Biochemist: The target is an HPt domain-containing protein from Cyanophyceae, possibly just one domain of it: MLSEHDLQELESTLLPALERHHLRLLAHSLRCLQQAAQGDAAMPAQEGLMAWAHQQPNLAVDPSFIPVLVEQLAKAAVQLEAIGLELHKPPLALEISDLVLWGQQQADQRLGNTLKPPEH

The starting binder is a nanobody, numbered sequentially rather than by an antibody scheme: EVQLVESGGGLVQAGGFLRLSCELRGSSFSAHYIAWFRQAPGKEREFVAGMFFGFTYSEFVKGRFTISRDNAKSTVYLQMSSLKPEDTAIYFCARESLFSPYNNEFFTIYWGRGTQVTVSS

The two are predicted to dock like this:
Amino acid sequence: MLSEHDLQELESTLLPALERHHLRLLAHSLRCLQQAAQGDAAMPAQEGLMAWAHQQPNLAVDPSFIPVLVEQLAKAAVQLEAIGLELHKPPLALEISDLVLWGQQQADQRLGNTLKPPEH
Amino acid sequence: EVQLVESGGGLVQAGGFLRLSCELRGSSFSAHYIAWFRQAPGKEREFVAGMFFGFTYSEFVKGRFTISRDNAKSTVYLQMSSLKPEDTAIYFCARESLFSPYNNEFFTIYWGRGTQVTVSS
């Protein structure tokens, strides 16, 4: 779960609402993956994510959500690994400020592309 | 195809209450990835509340709005209280998908048609 500080950092961005929501989902996923890793540097495998999710009190009351969440976390891990490579950081060492920076860079690239003449 | 049908909007005085409903139709899909957004005239859509990582609320509505669900009815609710004129907007429920049509993104948002909430002073 994101802290109030984490949420404030995400919500203070000037990003469009859809891009900000994408960062919010990535940030939630990062915090879950960090917890599931329990200090290991390696990204948790699906079995580890399933075991972690079954131990969470807020998920235990609705276990039908767990497979859906685990699938989303696995997909988020792939994107976080790519972000980590781009920022030269291990994915589980990423911070919310890193995700904000990355999201701003993606938005800036989009604006730069929309200012370029159309190809063809 | 899954459809999202919002209802429960209307005109209400400041300080009043409304309960919005979002029904998921035509799918066996669970209501686990439902969020509420709103859009005031001339502004972009903004996040209001979501339930996919526990219950998350924007700072604008925290303490006043409550999201909940009824899996038997495939319905998600937004209970709105202490309404203010700045809450006036079209409210959309949104289903988020683990599958994205965009390259390098893994989520997609499916929007309902929206329901108008108007709060008068």
């Amino acid at each position: 779960m994101l802290s109030e500080h984490d949420l404030q950092e995400l919500e203070s961005t000037l990003l469009p609402a859809l891009e900000r929501h994408h960062l919010r989902l990535l940030a939630h996923s990062l915090r879950c993956l960090q917890q599931a890793a329990q200090g290991d540097a390696a990204m948790p495998a699906q079995e580890g994510l399933m075991a972690w999710a079954h131990q969470q009190p807020n998920l235990a009351v609705d276990p039908s959500f767990i497979p859906v969440l685990v699938e989303q976390l696995a997909k988020a891990a792939v994107q976080l690994e790519a972000i980590g490579l781009e920022l030269h950081k291990p994915p589980l060492a990423l911070e919310i400020s890193d995700l904000v920076l990355w999201g701003q860079q993606q938005a800036d690239q989009r604006l730069g592309n929309t200012l370029k003449p159309p190809e063809h | 195809e899954v459809q999202l049908v919002e209802s429960g909007g209307g005109l209400v005085q400041a300080g009043g209450f409304l309960r919005l409903s979002c029904e998921l139709r035509g799918s066996s899909f669970s209501a686990h990835y439902i969020a509420w957004f709103r859009q005031a005239p001339g502004k972009e859509r903004e996040f209001v509340a979501g339930m996919f990582f526990g219950f998350t609320y924007s700072e604008f509505v925290k303490g006043r709005f409550t999201i909940s669900r009824d899996n038997a009815k495939s319905t998600v609710y937004l209970q709105m209280s202490s309404l203010k004129p700045e809450d006036t907007a079209i409210y959309f429920c949104a289903r988020e998908s683990l599958f994205s049509p965009y390259n390098n993104e893994f989520f997609t948002i499916y929007w309902g048609r929206g329901t108008q909430v108007t709060v008068s002073s």

Where does it sit?

Structural biologist: On a mostly helical surface, where the target's Leu25, Phe65, Val68 and Leu69 lie among polar residues such as His21, Gln72 and Gln79. All structures and binding outcomes here are computed, not measured.

Biochemist: What does Y33L do? In CDR1, Tyr33 rests against the target's Val68 and Gln72.

Structural biologist: Predicted affinity is higher, so this variant becomes the reference. Leucine keeps both contacts and adds target Phe65. A compact, branched side chain probably fits this nonpolar patch better than a phenol ring.

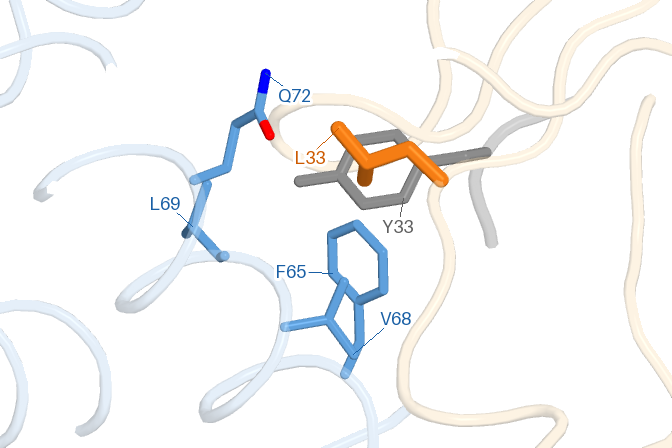
Y33L beside target Phe65, Val68 and Gln72, with the old side chain gray, the new one orange and target residues blue. The close-ups each come from a single predicted structure, whose polar contacts are dashed; only those that persist from model to model count as bonds in the text.

Biochemist: And P101L in CDR3, where the proline has no lasting target contact?

Structural biologist: It ranks lower and is dropped. Leucine finds no partner either, and binder Phe106 loses its backbone hydrogen bond to target Gln79. Proline's rigidity may help shape the loop.

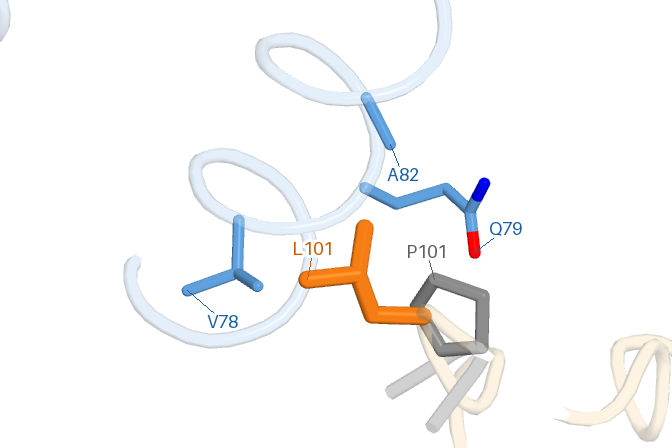
P101L near target Val78, Gln79 and Ala82.

Biochemist: What about L98M/F107M, also in CDR3? Leu98 touches the target's Gln72 and Ala76, and Phe107 its His21, His22 and Leu25.

Structural biologist: The pair is predicted to bind more tightly and becomes the reference. Met98 adds the target's Leu25, Leu26, Lys75 and Gln79, with backbone hydrogen bonds to Gln72 and Gln79, while Met107 makes no consistent contact. Methionine's flexible reach at 98 may explain the gain, but neither substitution is tested alone.

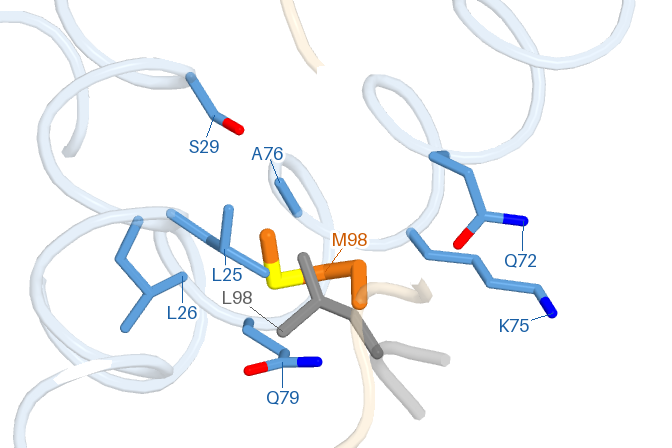
L98M among target Leu25, Leu26, Gln72, Ala76 and Gln79.

Biochemist: Take S30V/E96R. Ser30 in CDR1 meets target Ser64, while Glu96 in CDR3 hydrogen-bonds to target His21 and touches Leu25.

Structural biologist: This ranks far lower, so the reference stands. No reliable pose emerges. Reversing the charge beside the target histidine could be costly, but the valine may contribute too.

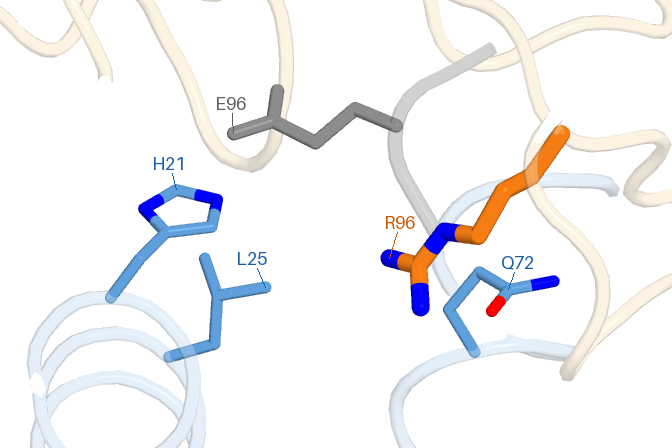
E96R near target His21, Leu25 and Gln72, with the variant laid onto the earlier design's pose.

Biochemist: How does F52L fare? In CDR2, Phe52 lies against the target's Leu25, Leu69 and Gln72.

Structural biologist: It is predicted to bind more weakly and is set aside. Leucine retains only Gln72, and the salt bridge from binder Arg69 to target Asp62 disappears. Spanning these residues seems to take a broad ring.

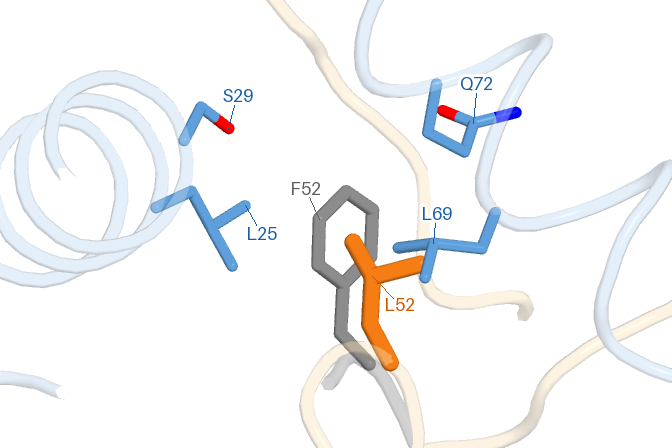
F52L beside target Leu25, Leu69 and Gln72.

Biochemist: And S30N/F52Q, replacing the serine at target Ser64 along with that same ring?

Structural biologist: Predicted affinity is much lower, and neither is kept. Asn30 only grazes target Val68, Gln52 holds just target Leu25, and binder Phe29 and Met51 both leave target Phe65. Amides probably suit these surfaces poorly, though their effects are mixed here.

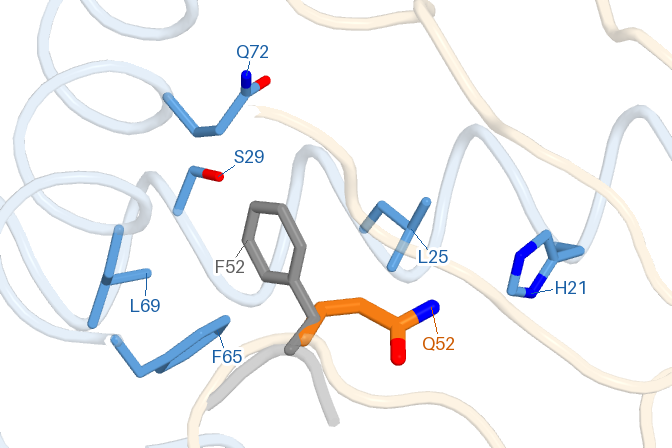
F52Q near target Leu25, Phe65, Leu69 and Gln72.

Biochemist: What of L33D/F53L? Leu33 touches the target's Phe65 and Val68. Phe53 in CDR2 contacts its Leu25, His28, Ser29 and Cys32, with a backbone hydrogen bond to Asn58.

Structural biologist: The variant is predicted to bind far worse and is discarded. The model cannot place it with confidence. Burying aspartate against a nonpolar patch is a plausible cause.

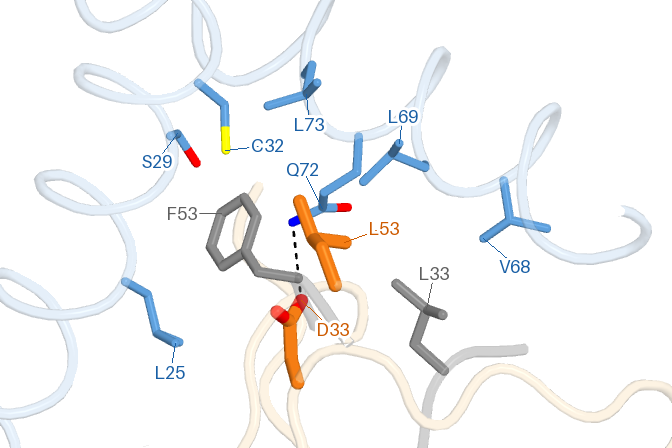
L33D/F53L near target Leu25, Cys32, Val68 and Leu69.

Biochemist: Suppose that ring is replaced in F53L/S97E instead. Ser97 in CDR3 hydrogen-bonds to target Gln72.

Structural biologist: That ranks higher and is the new reference. Leu53 sits against the target's His28, Cys32 and Leu73, while Glu97 only brushes Gln72. Binder Leu33 gains target Leu69, and binder Pro101 gains target Val78. Leucine may let the loops settle differently, although the credit cannot be divided. Its tolerance here points to the aspartate as the previous variant's problem.

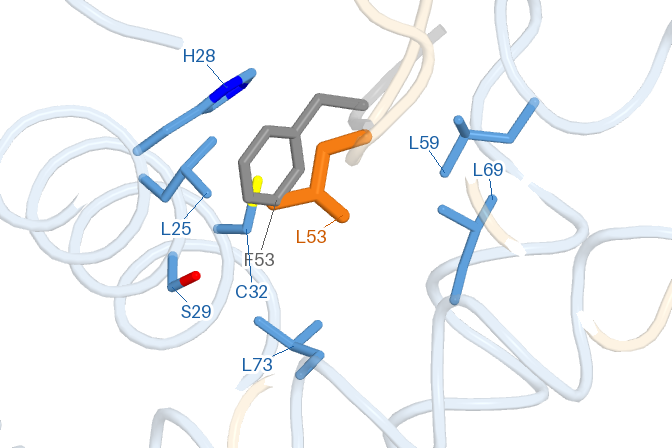
F53L among target His28, Cys32 and Leu73.

Biochemist: How about M98L/F106G in CDR3? Met98 now touches the target's Leu26 and Ala76, and Phe106 its His22, Gln79 and Trp102. Their backbones hydrogen-bond to Gln72 and Gln79, respectively.

Structural biologist: Together they are expected to hurt, so the reference is unchanged. Leu98 keeps only the hydrogen bond, and Gly106 scarcely reaches target His22. Lost side-chain packing at either position could account for it.

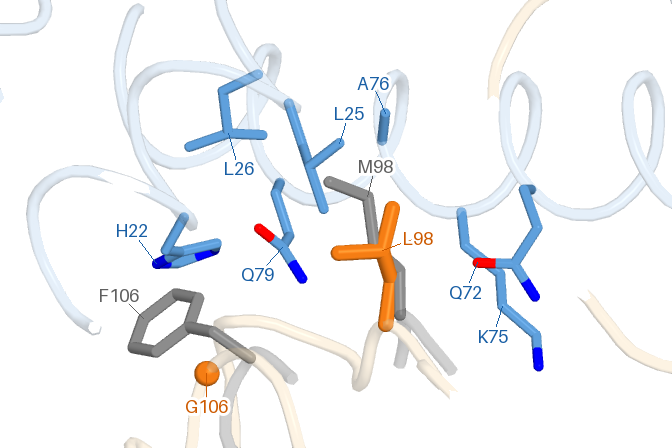
M98L/F106G near target His22, Leu26, Ala76 and Gln79.

Biochemist: And H32N/L33V in CDR1? His32 skims the target's Phe65 and Val68, while Leu33 contacts its Val68, Leu69 and Gln72.

Structural biologist: Predicted affinity is far lower, and both are dropped. Asn32 remains peripheral, Val33 retains only target Gln72, and binder Phe29 and Ser30 lose target Phe65. Valine may be too short, though it is not tested alone.

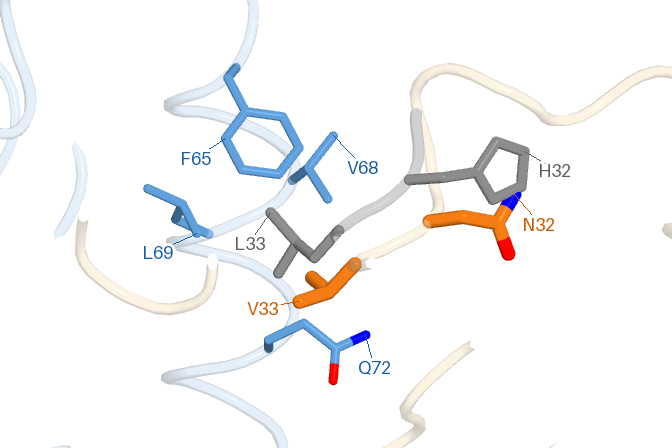
H32N/L33V beside target Phe65, Val68, Leu69 and Gln72.

Biochemist: What does F52T do, with Phe52 now spanning the target's Leu25 and Gln72?

Structural biologist: It is predicted to bind much more weakly, and phenylalanine stays. Threonine touches only Leu25, while binder Ser30 and Leu33 also lose contacts. As with leucine and glutamine, losing the ring appears to disturb neighboring CDR1.

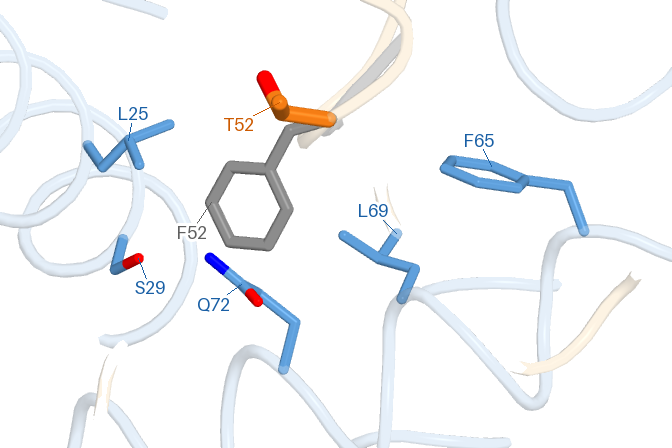
F52T beside target Leu25, Leu69 and Gln72.

Biochemist: And S30N by itself? Ser30 currently meets the target's Ser64 and Phe65.

Structural biologist: It ranks far lower and is not carried forward. Asparagine keeps Ser64 but loses Phe65, and contacts shift at binder positions 33, 52 and 53. The larger amide may reposition both loops. It could also explain much of the S30N/F52Q result.

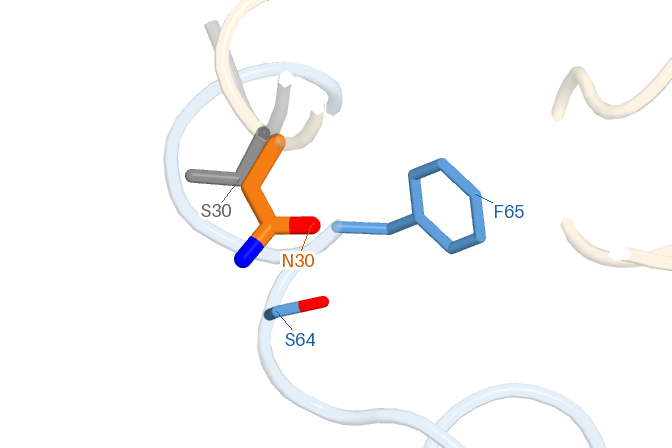
S30N next to target Ser64 and Phe65.

Biochemist: Consider L53Q/P101N. Leu53 touches the target's His28, Cys32 and Leu73, and Pro101 now touches its Val78 and Gln79.

Structural biologist: The pair is expected to hurt greatly, so the reference holds. Gln53 contacts only target Leu69, and Asn101 has no stable partner. Both trade a nonpolar side chain for an amide, and either could be responsible.

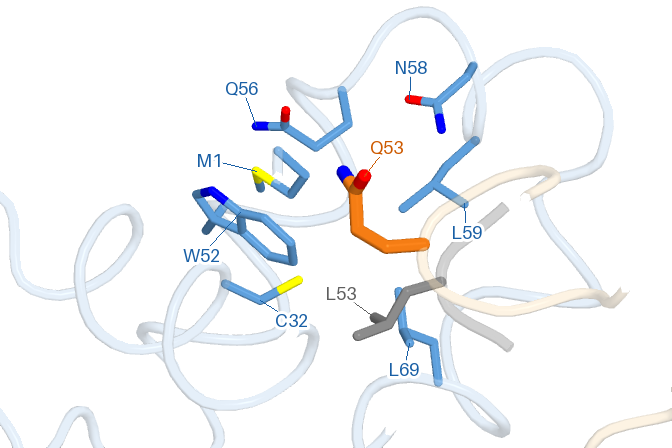
L53Q near target Cys32, Leu59 and Leu69.

Biochemist: What about L53G/E97I, changing that leucine and the glutamate that brushes target Gln72?

Structural biologist: It is predicted to bind far worse and is left behind. With no dependable pose, contacts cannot explain this. Glycine might leave a cavity and loosen CDR2, but isoleucine's part is unknown.

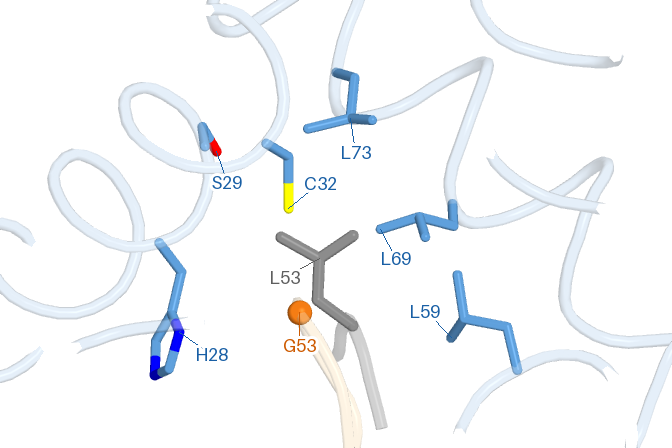
L53G near target His28, Cys32 and Leu73.

Biochemist: And S30A/M98S? Ser30 meets the target's Ser64 and Phe65, and Met98 its Leu26, Gln72 and Ala76.

Structural biologist: Predicted affinity is again much lower, and the reference stays. Neither new residue keeps a regular contact, and binder Phe106 loses its hydrogen bond to target Gln79. Removing the hydroxyl at 30 and the long side chain at 98 may weaken two anchors at once.

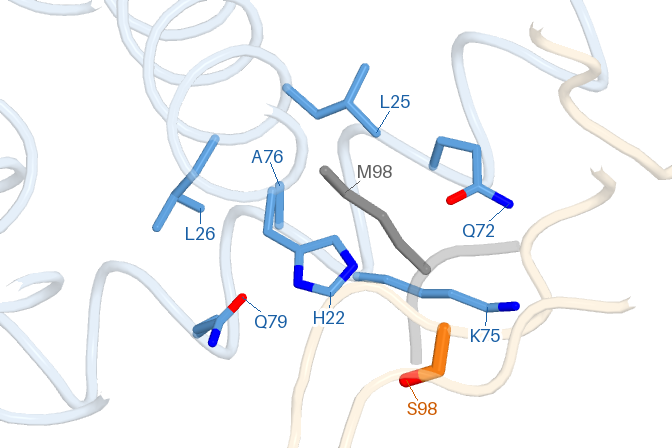
S30A/M98S at position 98, near target Leu26, Gln72 and Ala76.

Biochemist: How does H32F/G54H fare? His32 lightly touches the target's Phe65 and Val68, and Gly54 in CDR2 just reaches its Asn58 and Leu59.

Structural biologist: It ranks far lower and is not adopted. Phe32 meets target Val68, and His54 contacts the target's Met1 and Asn58, hydrogen-bonding to the latter's backbone. But binder Ser30 loses both its partners and Leu33 loses target Val68. The added bulk seems to displace more useful contacts.

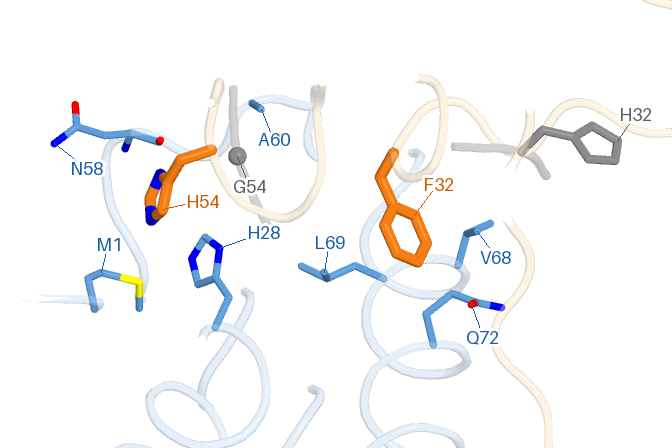
H32F/G54H near target Met1, Asn58 and Val68.

Biochemist: Which design is best overall?

Structural biologist: The one carrying Y33L/F53L/S97E/L98M/F107M, which ranks far higher than the start and has a confidently predicted interface: EVQLVESGGGLVQAGGFLRLSCELRGSSFSAHLIAWFRQAPGKEREFVAGMFLGFTYSEFVKGRFTISRDNAKSTVYLQMSSLKPEDTAIYFCAREEMFSPYNNEFMTIYWGRGTQVTVSS

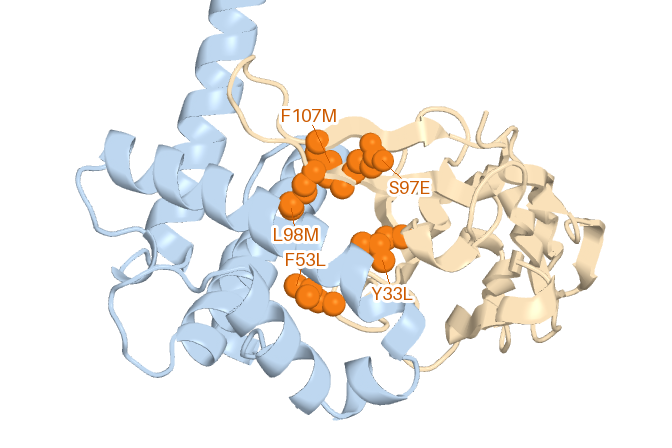
The whole final complex, with the target pale blue, the binder pale orange and side chains that differ from the start as orange spheres.

Biochemist: So what does this target want from a binder?

Structural biologist: The predictions favor well-fitted nonpolar side chains across all three loops. Single substitutions support leucine at binder position 33 against the target's Val68, Leu69 and Gln72, phenylalanine at 52 over its Leu25, serine at 30 beside its Ser64 and Phe65, and proline at 101. Paired substitutions suggest, less firmly, leucine at 53 by the target's Cys32 and Leu73, methionine at 98 reaching its Leu26 and Ala76, and phenylalanine at 106 by its His22 and Trp102.

Polar links complete the modelled interface: binder Glu96 to target His21, framework Arg69 to target Asp62, and CDR3 backbone bonds to the target's Gln72 and Gln79. The predictions disfavor losing the ring at 52 or placing an amide at 30. They also caution against charge or shortening at 33, charge reversal at 96, small or polar residues at 53 and 98, and added bulk at 32 and 54 together.